# Swapping residues in a minibinder against an ankyrin repeat protein

The target is an ankyrin repeat domain-containing protein from Gonium pectorale.

Target sequence: MRPSNVADAARFSGSVELLGWLRERGCPWDATACEGAAEGGCEEALEWLAERGCPMPGDGSPYVAACRNGDLAMLRCLQRLGVAWGPPGAVFHEAMRADANLAVLRWLLEAGCSFDYVAAREALVPRAEKCSGVAELLEQLGQRWGLREGQR

Starting minibinder, the first reference: MLEFIDHSEKGDKVYFSFMDDDNNLHILELDKSKSKPQTVTSKDGKTHTFSSGNKLTMYRRNGGSSGKVSLSEYSSDDLKVIEDAIDEILK

Every structure and outcome here comes from a computed prediction of the interface, not from a measurement of binding.

1. What happens when the binder takes the swaps K10L/Y59W/N62H? The candidate ranks far lower than the reference and cannot be placed confidently on the target. In the reference, binder K10 hydrogen-bonds to the backbone of target R11, F12 and G40 and rests against C42. Binder Y59 lies against target F12, while binder N62 has no steady partner. A leucine side chain cannot donate hydrogen bonds, which may contribute, but the three effects cannot be separated.

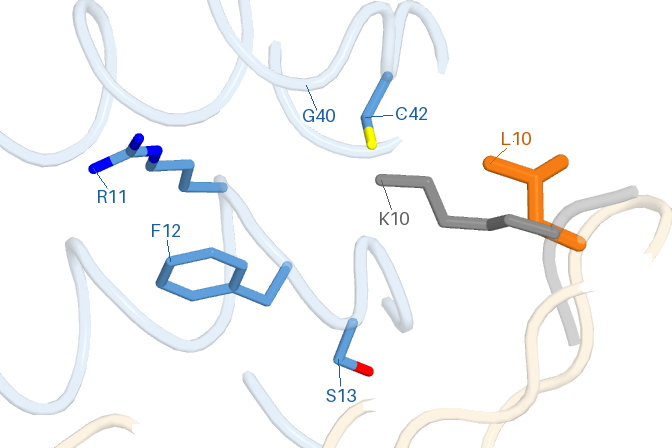
K10L is laid onto the reference pose, with the old side chain in gray, the new one in orange and target R11, F12, S13, G40 and C42 in blue. In every panel, a dashed line is a polar contact in that particular model; the description keeps to bonds found in a majority of the models.

2. How does the binder fare with I5W/Y15W/Y59M? The modelled interface deteriorates sharply, leaving no reliable pose. Binder I5 normally touches target W21, and binder Y15 and Y59 both meet target F12. The replacements are all hydrophobic, so the trouble may lie in shape, with two bulky tryptophans to accommodate, though no single swap can be blamed.

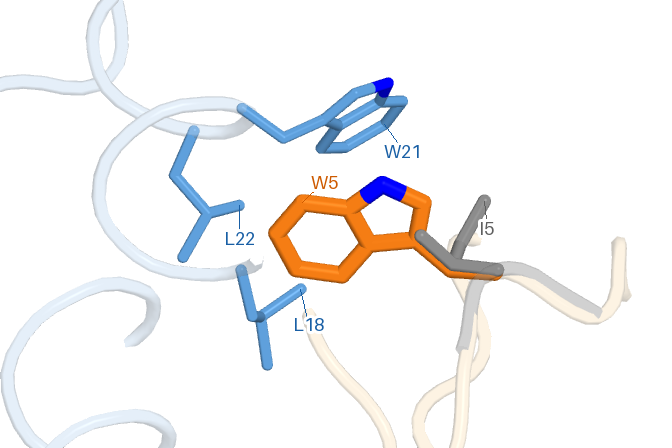
I5W is overlaid on the reference pose beside target L18, W21 and L22.

3. What does L30V, in the binder's third strand, do? The ranking stays about the same, and the swap is not kept. Neither leucine nor valine makes steady contact with the target here, which probably explains why shortening this side chain matters so little.

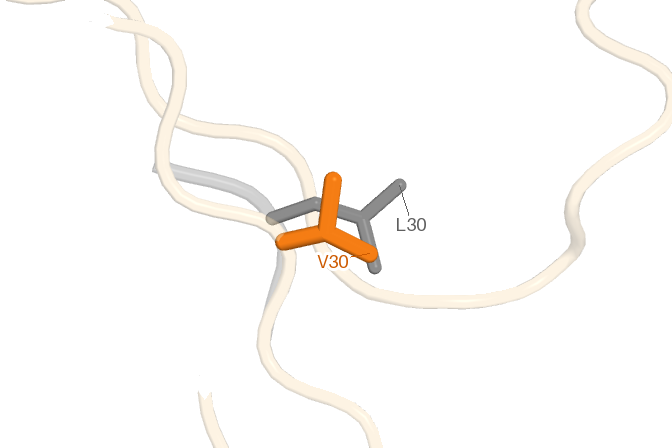
L30V is shown with no target residue near enough to draw.

4. And what of I27V, in the same strand? The modelled interaction gets much weaker. Binder I27 sits against target D8 and F12, whereas valine, one carbon smaller, reaches only F12. Binder L25 picks up the contact with target D8, but binder K10 loses its hydrogen bond to the backbone of target R11. The full isoleucine seems to fill a space that helps seat the binder.

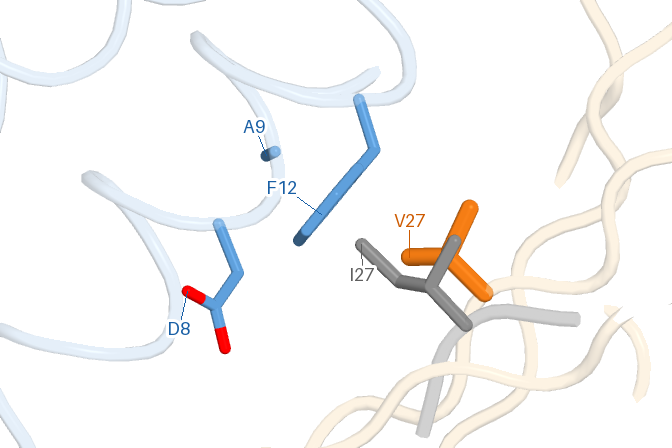
I27V appears with target D8, A9 and F12.

5. Where does I5A/K10D/S17G leave the design? It ranks far lower, and its placement on the target becomes uncertain. Alanine and glycine trim away side chains that meet target W21 and L18, respectively. Aspartate puts a negative charge where binder K10 bonds to the target backbone, probably to carbonyl oxygens that would repel an acid. Any of these changes could contribute.

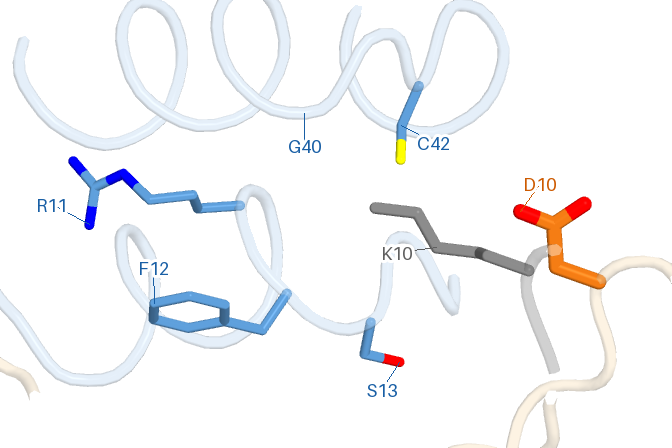
K10D is drawn with target R11, F12, S13, G40 and C42.

6. How does the interface respond to L25E? The modelled interaction weakens greatly, and no dependable pose emerges. Binder L25 hydrogen-bonds through its backbone to target N5 and nestles against target N5 and A9. Glutamate could in principle make the same backbone bond, so the side chain is the likely cause: a charge is costly to bury where a nonpolar leucine fits.

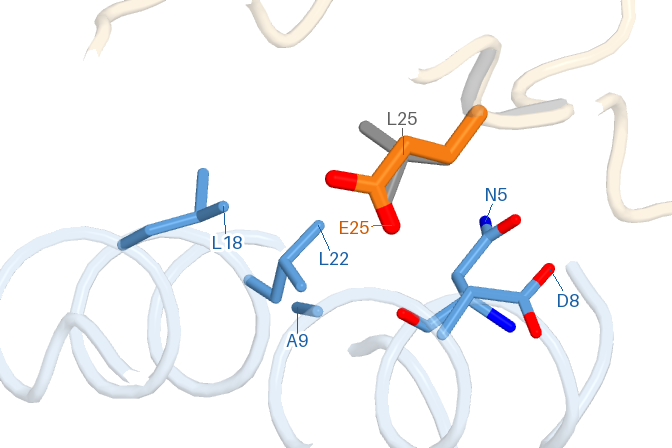
L25E is laid onto the reference pose among target N5, D8, A9, L18 and L22.

7. What follows from Y59F, which removes a hydroxyl group? The candidate ranks about level with the reference, which keeps its tyrosine. Both rings lie against target F12. This suggests that the aromatic ring supplies the useful contact and the hydroxyl adds little.

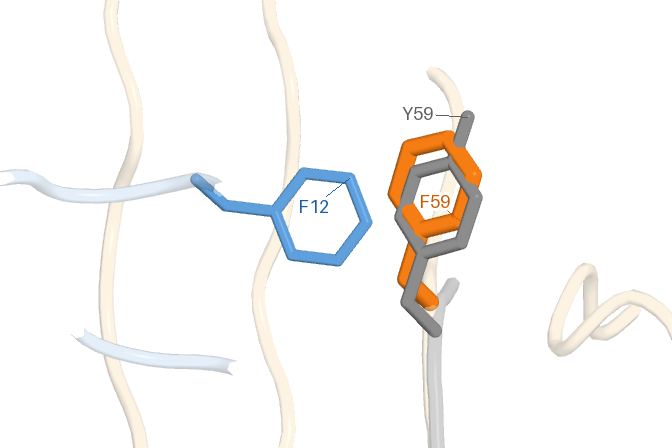
Y59F is shown next to target F12.

8. What is the effect of S8H/M19H/R61M? The modelled interface deteriorates badly, with no convincing arrangement of the two chains. In the reference, binder S8 hydrogen-bonds to target S13, binder M19 leans on target W21, and binder R61 only grazes target D8. Histidine is bulkier than serine and more polar than methionine, so either histidine could disturb a contact, but this candidate isolates none of its swaps.

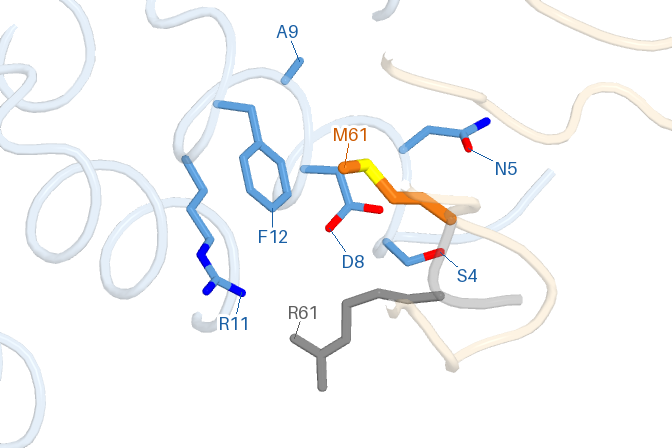
R61M is overlaid on the reference pose near target S4, N5, D8, A9, R11 and F12.

9. How does K10W compare with the reference? It ranks lower. Tryptophan spreads over target S13, G14, G40, G41 and C42 and hydrogen-bonds to the S13 backbone, while binder L25 gains contact with target D8. However, the lysine's bonds to the backbone of target R11, F12 and G40 disappear. Broader packing apparently does not make up for a flexible, positively charged donor.

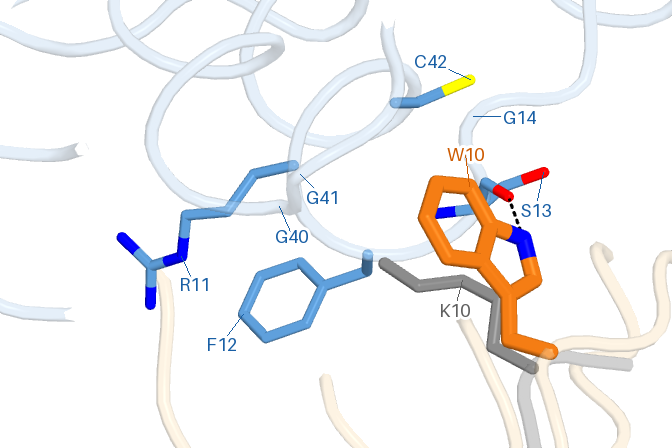
K10W appears with target R11, F12, S13, G14, G40, G41 and C42.

10. What happens with E9K/K10R/N23Q? The modelled interaction gets stronger, and this candidate becomes the reference. Binder R10 keeps the bonds to the backbone of target R11, F12 and G40, though it no longer touches C42. Binder Q23 retains the asparagine's contacts with target M1 and N5, and trades a hydrogen bond to target R25 for one to the M1 backbone. Binder S8 now rests against target S13 but loses one hydrogen bond to it, and binder position 9 has no steady contact before or after. The longer reach of arginine or glutamine may help, as may the change in charge, but the credit belongs to the set.

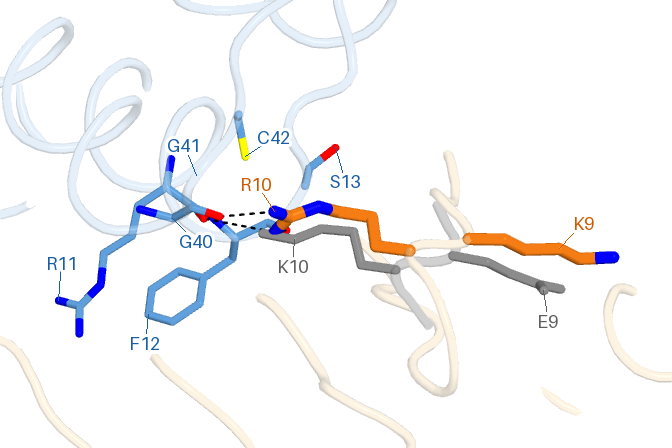
K10R and E9K are drawn with target R11, F12, S13, G40, G41 and C42.

11. With those swaps in place, what does Y15H do? The modelled interface improves, so H15 joins the reference. Tyrosine lies against target F12 and S13, whereas histidine keeps the S13 contact and hydrogen-bonds to the F12 backbone. Binder L25, I27 and S66 gain contact with target L18, S13 and F12, respectively. In exchange, binder S8 lets go of target S13, and binder R10 loses its bond to the target F12 backbone. The smaller polar ring may let the binder's strands settle more snugly against the target's helices.

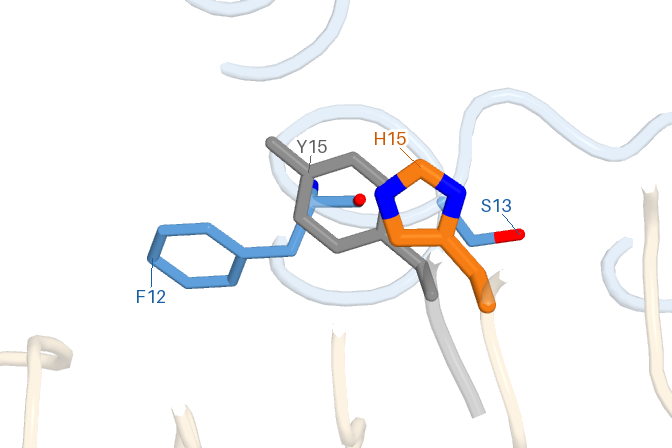
Y15H is shown beside target F12 and S13.

12. Where does T49P/R61Q/N62D rank? It falls far below the new reference. Binder R61 touches target S4 and lies near the like-charged target R2, while glutamine touches target D8 instead. Removing that repulsion might be expected to help, and binder positions 49 and 62 have no steady target contact before or after, so the contacts do not readily explain the loss. One possibility is that proline distorts the binder's fifth strand.

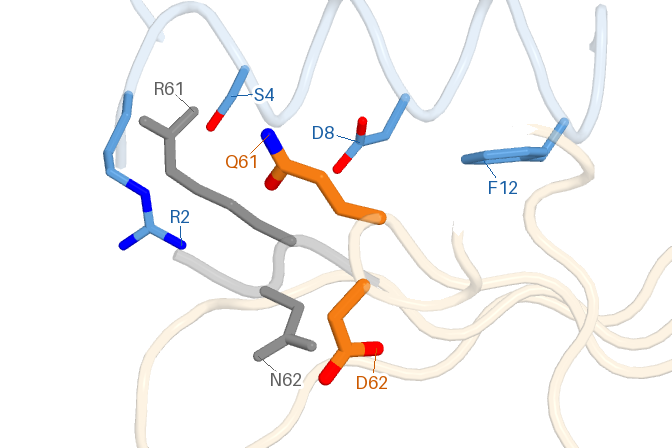
R61Q and N62D appear with target R2, S4, D8 and F12.

13. How does the design respond to L25W? The modelled interaction gets far weaker, and the binder has no trustworthy pose. Binder L25 now fits against target N5, A9 and L18 while keeping its backbone bond to N5. Tryptophan is hydrophobic but probably too large for this space. Together with L25E, this suggests that the site selects for both size and nonpolar character.

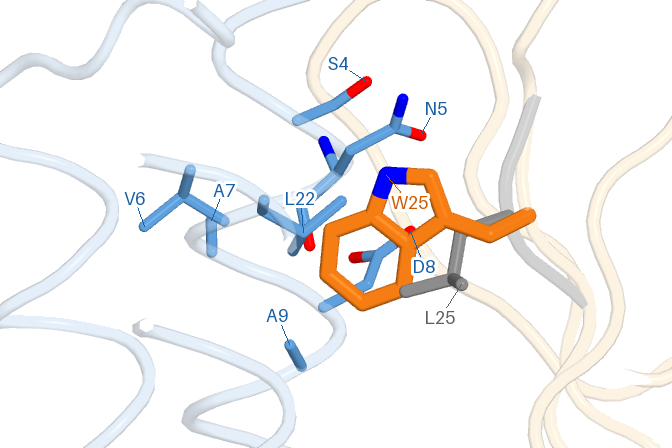
L25W is laid onto the reference pose among target S4, N5, V6, A7, D8, A9 and L22.

14. What comes of I5L, which exchanges one isomer for another? The candidate ranks much lower. Both side chains touch target W21, and the only contact lost is between binder I27 and target S13, which hardly accounts for so large a drop. Isoleucine branches close to the backbone and generally favors strands, so it may hold the binder's first strand in a more suitable shape.

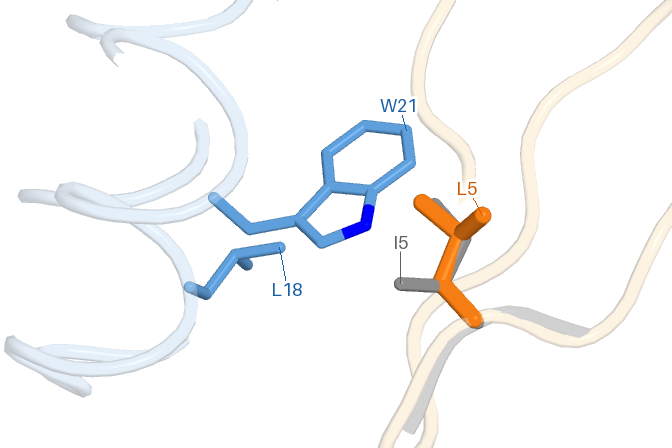
I5L is drawn beside target L18 and W21.

15. What does Y59P do in the sixth strand? The modelled interface deteriorates severely. Proline still touches target F12, but binder I27 parts from target S13, binder R61 parts from target S4, and binder S66 loses a hydrogen bond to target D8. Proline lacks both the aromatic ring that Y59F preserves and the backbone NH used in strand pairing, so these scattered losses may reflect a distorted sheet.

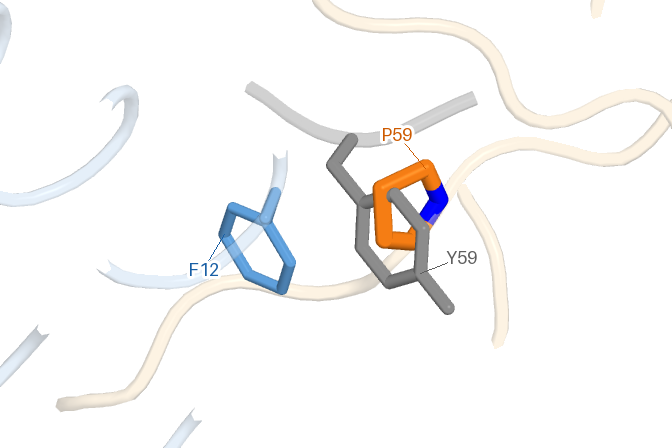
Y59P appears next to target F12.

16. How does S17M fare? The modelled interaction becomes much weaker. Methionine keeps the serine's contact with target L18 and extends to target S13, and binder R10 gains a bond to the backbone of target G40. Yet binder H15 loses both its bond to target F12 and its contact with S13, and binder Q23 loses its bond to the target M1 backbone. The longer side chain appears to crowd the histidine out of place.

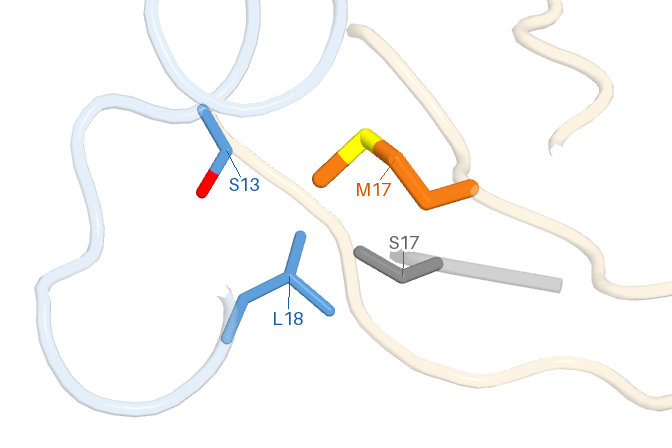
S17M is shown with target S13 and L18.

17. What results from L25F/I27K/R61Y? The candidate ranks far lower and cannot be positioned with confidence. Phenylalanine adds bulk where binder L25 meets target N5, A9 and L18, and lysine brings a charge to where binder I27 meets target F12 and S13. Tyrosine removes the positive charge near target R2. Earlier single swaps make binder positions 25 and 27 plausible sources of the loss, although their shares here are unknown.

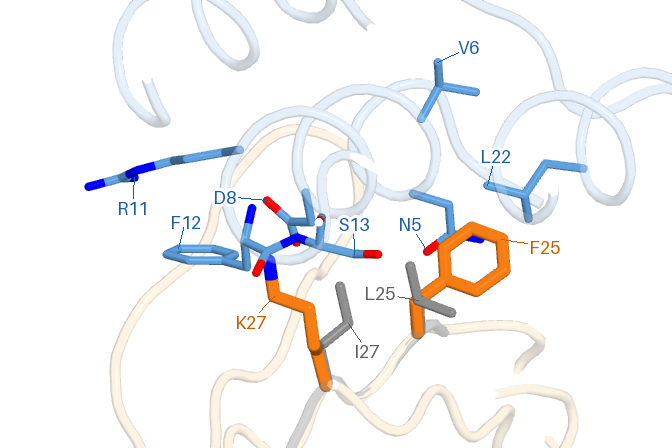
L25F and I27K are overlaid on the reference pose near target N5, V6, D8, R11, F12, S13 and L22.

The best design is candidate 11, which carries E9K/K10R/Y15H/N23Q. It ranks far higher than the start, and its interface is predicted with confidence.

Final sequence: MLEFIDHSKRGDKVHFSFMDDDQNLHILELDKSKSKPQTVTSKDGKTHTFSSGNKLTMYRRNGGSSGKVSLSEYSSDDLKVIEDAIDEILK

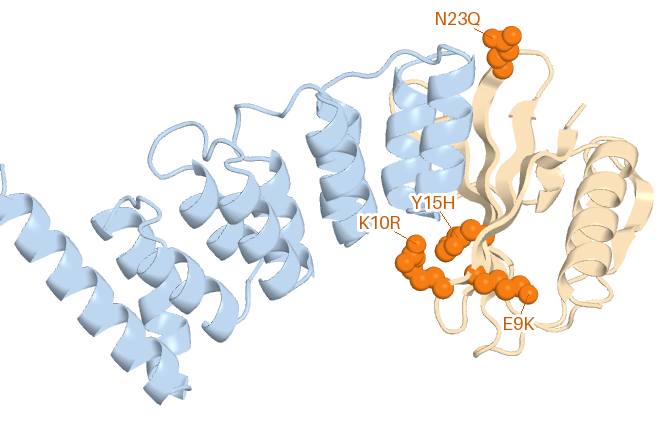
The whole final complex shows the target in pale blue and the binder in pale orange, with the side chains changed by E9K/K10R/Y15H/N23Q as orange spheres.

Against this target, the predictions favor strands that present closely fitted nonpolar side chains to the target's first helices. Binder I5 and M19 meet target W21, binder L25 fits against target N5, A9 and L18, and binder I27 covers target F12 and S13. Exact shape appears to matter, since isoleucine is strongly preferred to leucine at position 5 and to valine at position 27. At binder position 59, either tyrosine or phenylalanine suits target F12.

Around this core, the predictions favor polar residues that reach the target's backbone: histidine at binder position 15 for target F12, with a small serine at 17 leaving it room, and glutamine at 23 for target M1. Binder N24 and S66 add hydrogen bonds to target R2 and D8, respectively. The evidence for binder Q23 is shared with K9 and R10, neither of which is among the final design's main contacts.

The predictions disfavor an acidic or very bulky residue at binder position 25, a long side chain at 17, tryptophan at 10 and proline at 59. Above all, they discourage extra packing that comes at the cost of hydrogen bonds to the target's backbone.